The binder covers a patch on the Lactococcus phage head closure protein where strands bearing acidic and aliphatic side chains lie beside a short helical segment with an exposed phenylalanine. It is a 91-residue minibinder that meets this surface with two helices.

Target sequence: MWDEEITLLSSSGFTEDELGQQIPTTTAIIVLGYEKPMNRAEFYQAGQSGIEVAYTLVIHPFEYNGEQNLIYQGQRLSVVRHYKVNNEILELVCRLKVGDTNGQ

Starting binder sequence: SRAELRRLEARLAELKPINRRILPAWRSTVDAIVNVKRNEKDPELAARQLAELREDLEFIRPQPEEVFTEFKALIARKAEVEAEIEAAENQ

This is the structural model for those sequences.
């Protein structure tokens, strides 16, 4: 069900101001996708790599341009990896972009 | 073969302009859907607008996927042909 809003964030390059200084360009593009439930094997493998995976999100492959960050349900996430299942389905494995893992 | 390589390159050049037209149409339709979801408060009107926009999206959807799929297949085949040519030249 392609109905959930996923905002892809790209630092797609730099523009130059009138003084020739590089200014980072950030692009935000909203695409429609959905959340894939994470099965137990995928959860276990993510834990072995020391990365806490929050979501596996699905978008169309043609909409993805290598963005490393996104917003989903008001949360900023980092794309840990992507996996193209077929020509219609690209899975984005995401973790929360938080600087605080205290308590573990 | 070099004849196959030239044919692949010609097809890739043909697909690039088509892709540039179809993807903005897709993007515009997705943006319209998001706008209705966020801003239309009348649920009956929102449902009708979303149904129309989703129908538009489904009409377009095979075109971006078809073009993307063919483009990617052509890139992969081109790489194979280039490797075959290089292997032949090294024998």
């Amino acid at each position: 069900m392609w109905d959930e809003e996923i905002t892809l964030l790209s630092s797609s390059g730099f523009t130059e101001d009138e003084l020739g200084q590089q200014i980072p360009t950030t692009t935000a593009i909203i695409v429609l996708g959905y959340e894939k439930p994470m099965n137990r094997a995928e959860f276990y493998q993510a834990g072995q790599s020391g990365i806490e995976v929050a979501y596996t999100l699905v978008i169309h492959p043609f909409e993805y341009n290598g963005e490393q960050n996104l917003i989903y349900q008001g949360q900023r996430l980092s794309v840990v990896r992507h996996y193209k299942v077929n020509n219609e389905i690209l899975e984005l494995v995401c973790r929360l972009k938080v600087g605080d893992t205290n308590g573990q | 073969s070099r004849a196959e390589l030239r044919r692949l390159e010609a097809r890739l050049a043909e697909l690039k302009p088509i892709n540039r037209r179809i993807l903005p149409a897709w993007r515009s339709t997705v943006d319209a859907i998001v706008n209705v979801k966020r801003n239309e408060k009348d649920p009956e009107l929102a449902a009708r607008q979303l149904a129309e926009l989703r129908e538009d999206l489904e009409f377009i959807r095979p075109q971006p996927e078809e073009v993307f799929t063919e483009f990617k297949a052509l890139i992969a085949r081109k790489a194979e042909v280039e490797a075959e040519i290089e292997a032949a030249e090294n024998q």

At the start, binder helix 1 runs from target F62 and E63, across I29, I30 and L32, to D3 and E5. Helix 2 also meets target F62 and reaches the loop carrying N87 and E88. All structures and outcomes described here are computed predictions, unverified by experiment.

## Mutant 1: R27F/K37M

The complex with the binder bearing R27F/K37M is predicted to be looser than with the starting design. On helix 1, R27 packs against target I29, hydrogen-bonds to the I30 backbone and pairs with E63, while binder K37 engages target E5 and the D3 backbone. The mutant cannot be placed reliably, perhaps because two positive charges facing an acidic surface are gone.

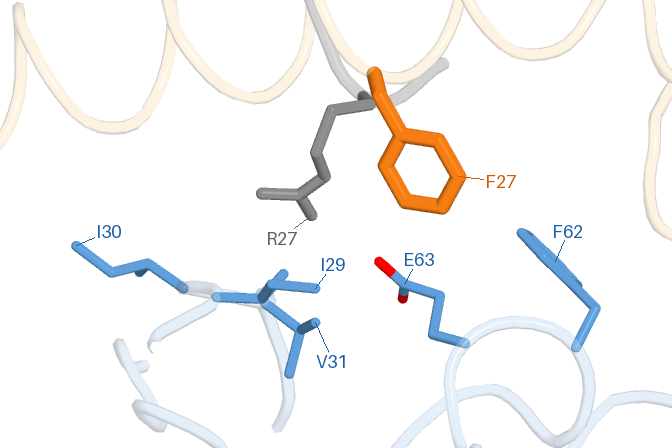
R27F overlaid on the earlier pose near target I29, I30 and E63, with the old side chain gray, the new one orange and target residues blue. In every panel, a dashed line is a polar contact in that particular model; the text follows the consensus of the predictions, so the two can differ.

## Mutant 2: R27L/K37N

With R27L/K37N, predicted affinity worsens relative to the starting design. Neither leucine nor asparagine can form the original salt bridges to target E63 and E5, a plausible cause, although the mutant's binding geometry is uncertain.

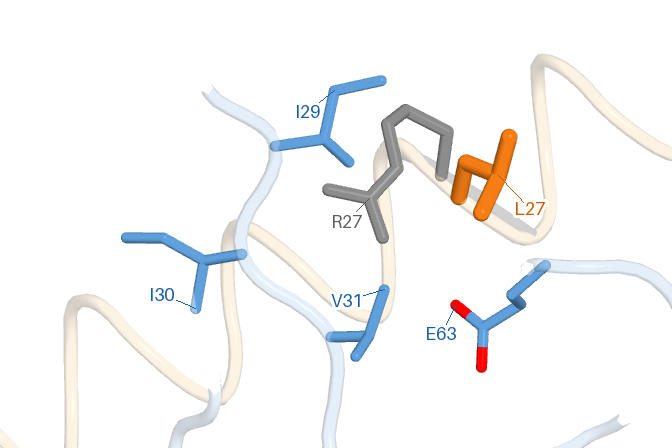
R27L overlaid on the earlier pose near target I29, I30 and E63.

## Mutant 3: I33L

The I33L variant is expected to associate about as readily as the starting design. Both isomers rest against target L32 from helix 1, suggesting that this hydrophobic contact tolerates a shift in branching. I33 is retained.

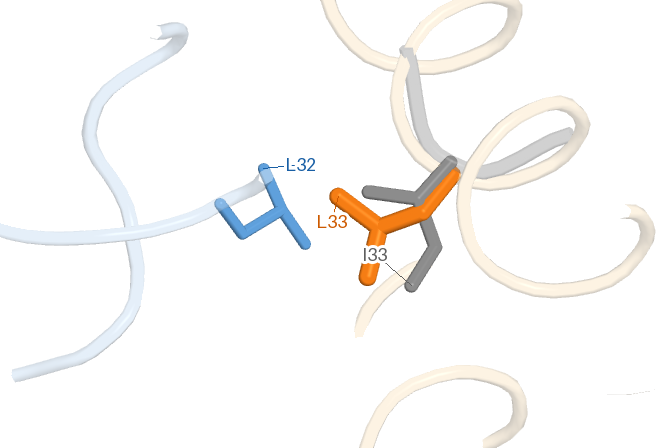
I33L beside target L32.

## Mutant 4: R27I

R27I gives a poorer predicted binder than the starting design. No dependable arrangement emerges, but this single mutation shows that replacing R27 is costly in itself. Isoleucine probably lacks the reach and polarity needed near target E63 and the I30 backbone.

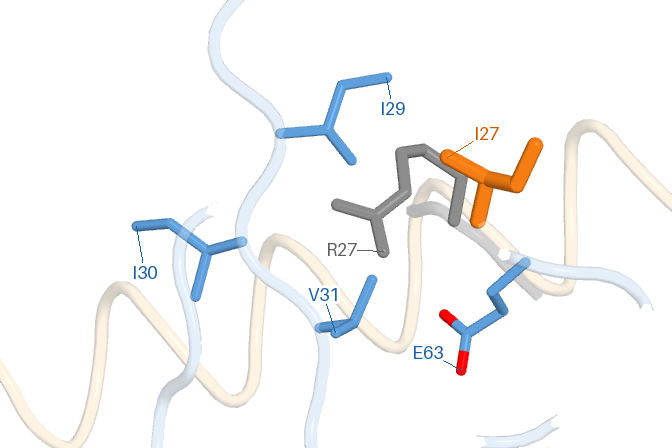
R27I overlaid on the earlier pose near target I29, I30 and E63.

## Mutant 5: K37R/F68Y

As a variant of the starting design, K37R/F68Y is predicted to be a far stronger binder. R37 keeps the lysine's contacts with target D3 and E5. On helix 2, F68 has no stable partner, whereas Y68 lies against target P61 and F62. This added ring packing is an attractive explanation, but arginine may also contribute. Both mutations enter the best design so far.

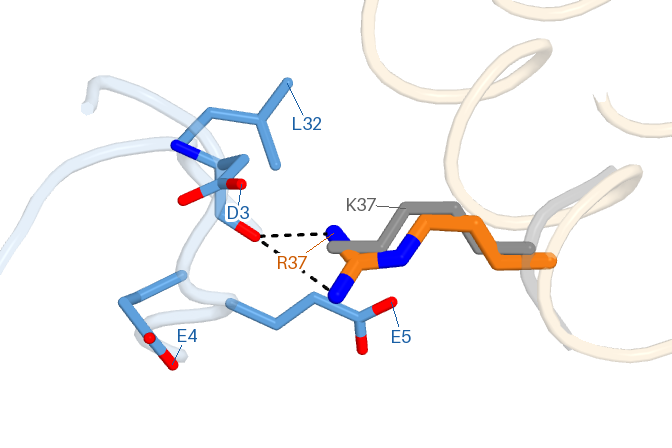
K37R beside target D3, E5 and L32.

## Mutant 6: W26F/R37N

The modelled complex bearing W26F/R37N is far looser than with the best design so far. W26, on helix 1, contacts target H60, F62 and E63 and donates a hydrogen bond to E63. Phenylalanine lacks that donor, and asparagine lacks the charge that pairs with target E5. The mutant's placement is unreliable, and the two effects cannot be separated.

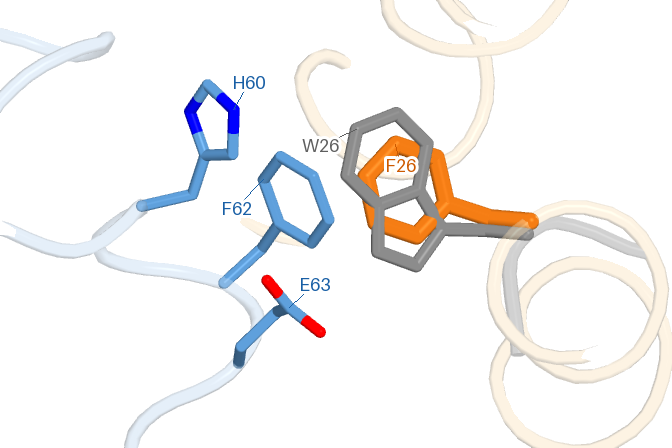
W26F beside target H60, F62 and E63.

## Mutant 7: W26N/R37K

With W26N/R37K, computed affinity falls far below that of the best design so far. The new contacts are uncertain. Lysine preserves the charge at binder position 37, so losing the aromatic ring against target H60 and F62 is a plausible cause, though the return to lysine may also cost something.

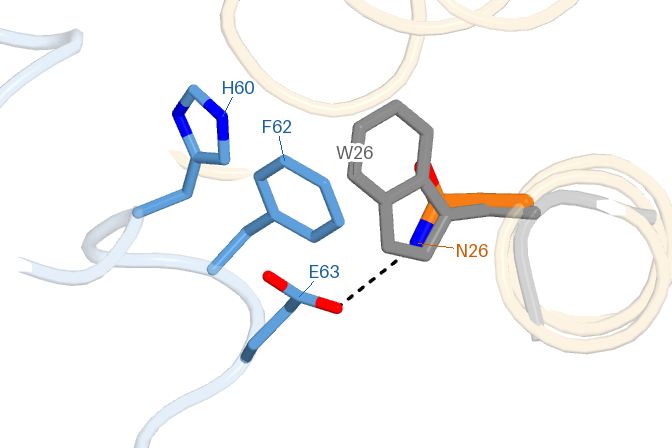
W26N beside target H60, F62 and E63.

## Mutant 8: V34H/T69H

The V34H/T69H variant is expected to associate far less readily than the best design so far. V34 on helix 1 fits against target E5 and I30, and T69 on helix 2 hydrogen-bonds to target N87. Bulkier histidines may crowd either site, but there is no trustworthy structure to confirm this.

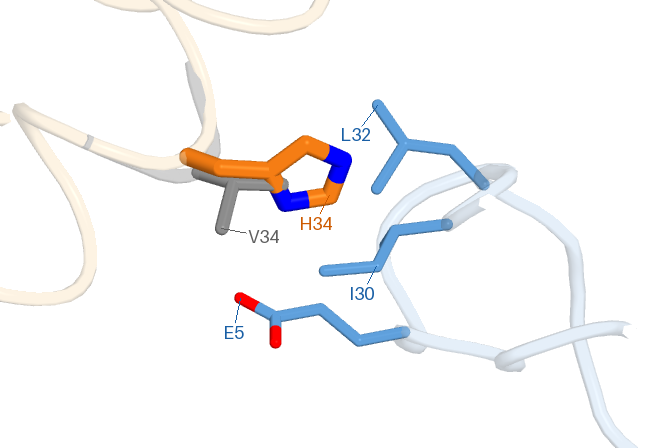
V34H overlaid on the earlier pose near target E5, I30 and L32.

## Mutant 9: L57P/Y68N

L57P/Y68N gives a poorer predicted binder than the best design so far. Binder position 57 loses a glancing contact with target L32, and N68 only grazes target F62, where tyrosine covers both P61 and F62. Elsewhere, packing against target I29 and I30 diminishes, while binder E65 gains a salt bridge to target K84. Lost aromatic packing and proline's distortion of helix 2 are both possible causes.

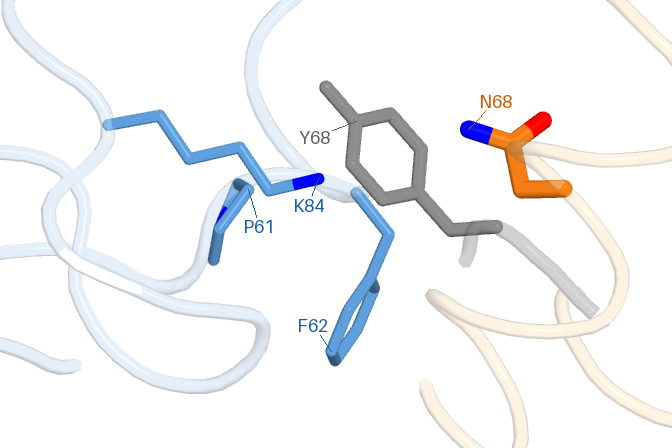
Y68N beside target P61, F62 and K84.

## Mutant 10: R37V/R61E

As a variant of the best design so far, R37V/R61E is predicted to be a far weaker binder. Valine cannot pair with target E5, and R61E reverses the charge of a helix 2 residue lying against target H60. The binding mode is unresolved, but a more negative binder probably suits this acidic surface poorly.

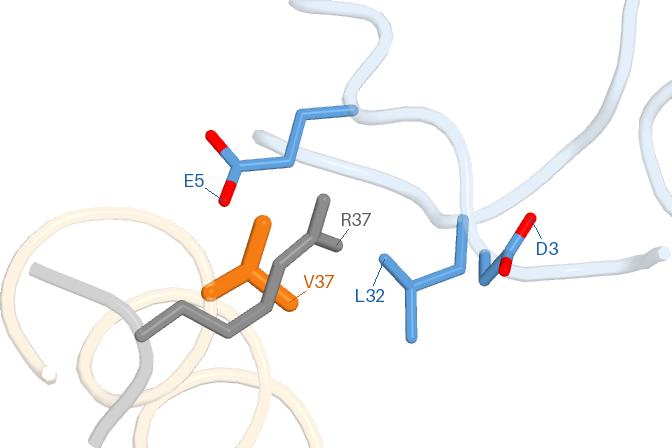
R37V overlaid on the earlier pose near target D3, E5 and L32.

## Mutant 11: P64Y/Y68M

The complex bearing P64Y/Y68M is computed to be far looser than with the best design so far. Binder P64 and Y68 both press against target F62. Enlarging one and removing the other's ring may spoil that fit, although the new side chains cannot be located with confidence.

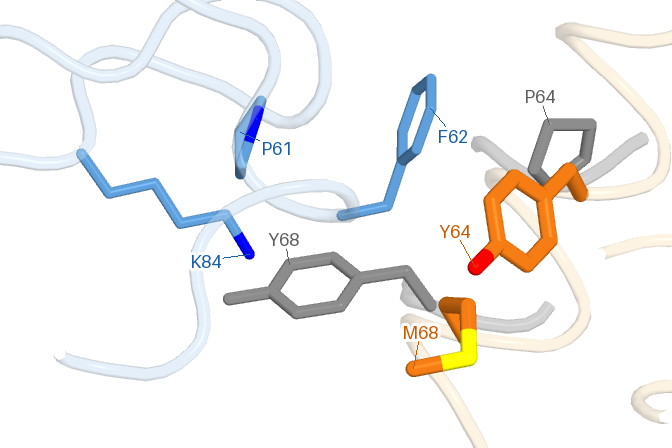
P64Y/Y68M beside target P61, F62 and K84.

## Mutant 12: R37M

With R37M, predicted affinity worsens sharply against the best design so far. Methionine is long but can neither pair with target E5 nor donate a side-chain hydrogen bond to the D3 backbone. Although no clear binding mode emerges, this single mutation suggests that length alone is insufficient here.

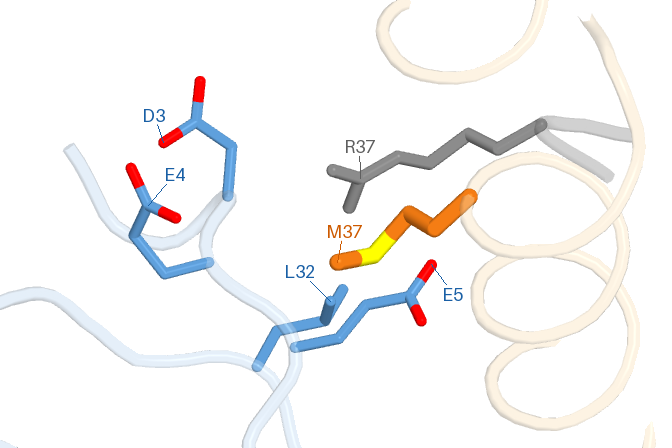
R37M overlaid on the earlier pose near target D3, E5 and L32.

## Mutant 13: I33V/R38A

The I33V/R38A variant is expected to associate far less readily than the best design so far. V33 still meets target L32, but A38 gives up a salt bridge from helix 1 to target E5, and binder R54 loses its hydrogen bond to the target W2 backbone. The polar losses may dominate, though the smaller valine could contribute.

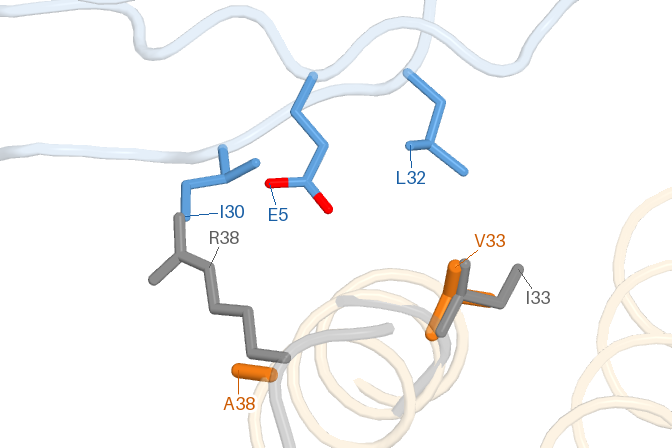
I33V/R38A beside target E5, I30 and L32.

## Mutant 14: R27Q/P64V

R27Q/P64V gives a far poorer predicted binder than the best design so far. Q27 stays against target I29 and hydrogen-bonds to the I30 backbone, but lacks the salt bridge to E63. V64, like proline, touches target F62, while binder R61 leaves target H60. Either the lost charge or a changed fit of helix 2 could be responsible.

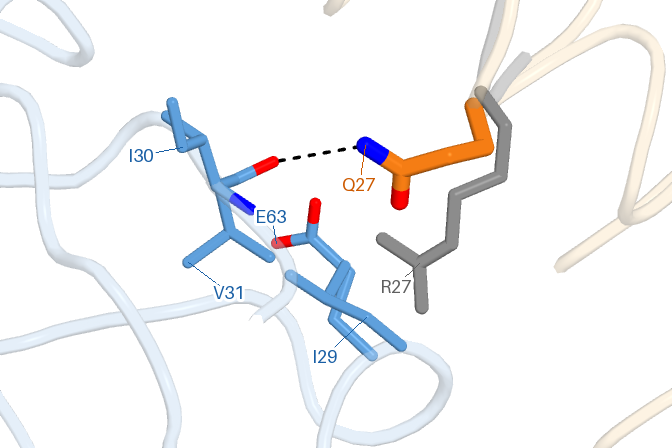
R27Q beside target I29, I30 and E63.

## Mutant 15: R38K

As a variant of the best design so far, R38K is modelled as a weaker binder. Despite its positive charge, lysine does not sustain the salt bridge to target E5, and binder R27 also loses its packing against target I29. Arginine's longer reach and forked guanidinium group appear to matter.

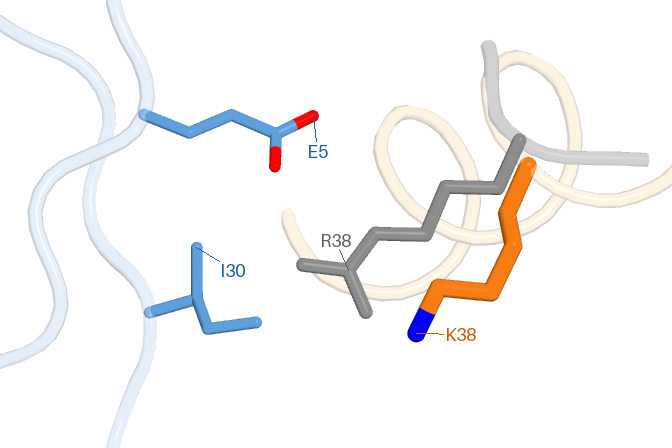
R38K beside target E5 and I30.

## Mutant 16: W26F/D31Q

The complex bearing W26F/D31Q is predicted to be tighter than with the best design so far. F26 stays against target F62 and E63, giving up the H60 contact and the hydrogen bond to E63. On helix 1, Q31 brushes target I30, where D31 has no lasting contact. Binder V30 and R61 gain packing with target V31 and F62, respectively.

Removing a negative charge or settling more closely may help, but neither mutation is isolated. The result also points to R37N as the likelier liability in mutant 6. W26F/D31Q is carried forward.

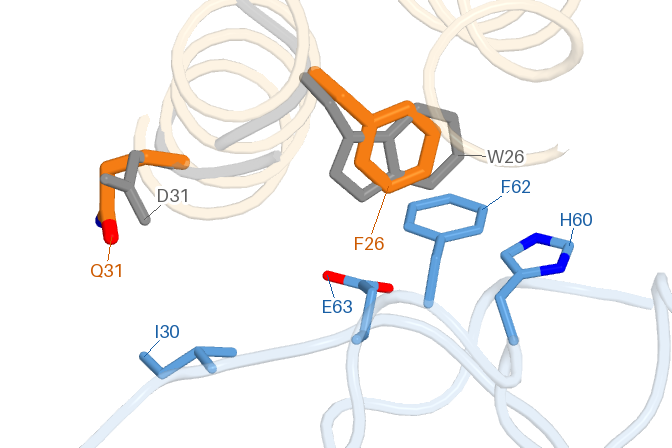
W26F/D31Q beside target I30, H60, F62 and E63.

## Mutant 17: F26Y/R54A

With F26Y/R54A, computed affinity worsens relative to the best design so far. Y26 keeps the contacts with target F62 and E63, but A54 on helix 2 loses the hydrogen bond to the target W2 backbone. That loss, or the added hydroxyl, apparently outweighs a regained salt bridge between binder R27 and target E63.

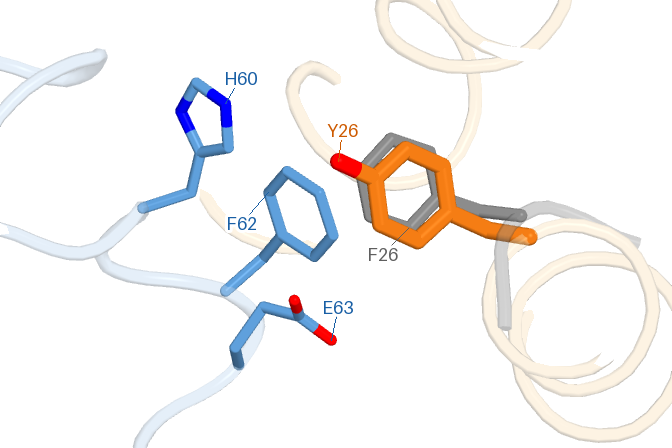
F26Y beside target H60, F62 and E63.

## Mutant 18: E65V

The E65V variant is expected to associate more readily than the best design so far. On helix 2, glutamate touches target F62 and N87, whereas valine touches only F62. Binder Y68 now reaches target N87, and binder R61 exchanges target F62 for packing with W2 and a hydrogen bond to H60. Valine probably suits the aromatic neighbour while removing a negative charge near an acidic surface. E65V is kept.

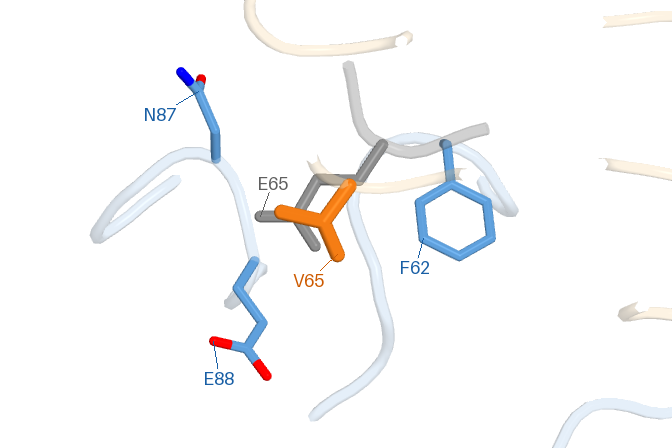
E65V beside target F62, N87 and E88.

## The resulting design

The overall best design carries W26F/D31Q/K37R/E65V/F68Y and is predicted to bind far better than the starting design, with a confidently modelled interface.

Final binder sequence: SRAELRRLEARLAELKPINRRILPAFRSTVQAIVNVRRNEKDPELAARQLAELREDLEFIRPQPVEVYTEFKALIARKAEVEAEIEAAENQ

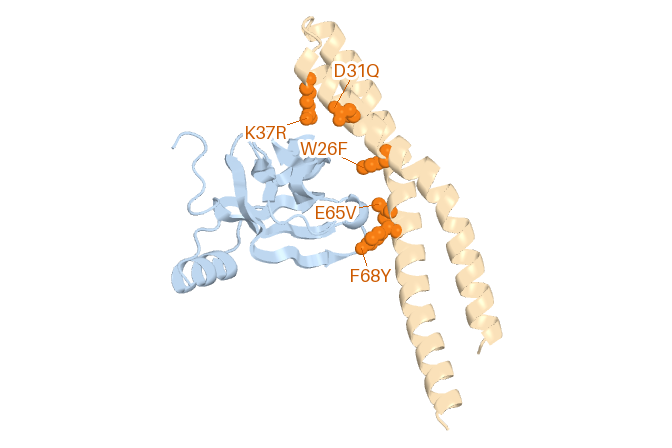
The whole final complex, with the target pale blue, the binder pale orange and side chains that differ from the start as orange spheres.

The predictions favor arginines facing target D3 and E5. The evidence is clearest at binder position 37, where methionine is very costly, and 38, where even lysine falls short. Binder R54 and R61 add polar contacts, though neither is tested alone. R27 is also worth retaining, although the final contacts do not explain why.

Around target F62, the predictions favor a nonpolar cluster of binder L23, F26, P64, V65 and Y68, with aromatic rings at 26 and 68. Aliphatic side chains at binder positions 30, 33 and 34 cover the target strand from I30 to L32, and the small, polar T69 hydrogen-bonds to target N87. They disfavor removing the interface arginines and, mostly on the evidence of paired mutations, placing acids at binder positions 31, 61 or 65, bulky residues at 34, 64 or 69, or proline at 57.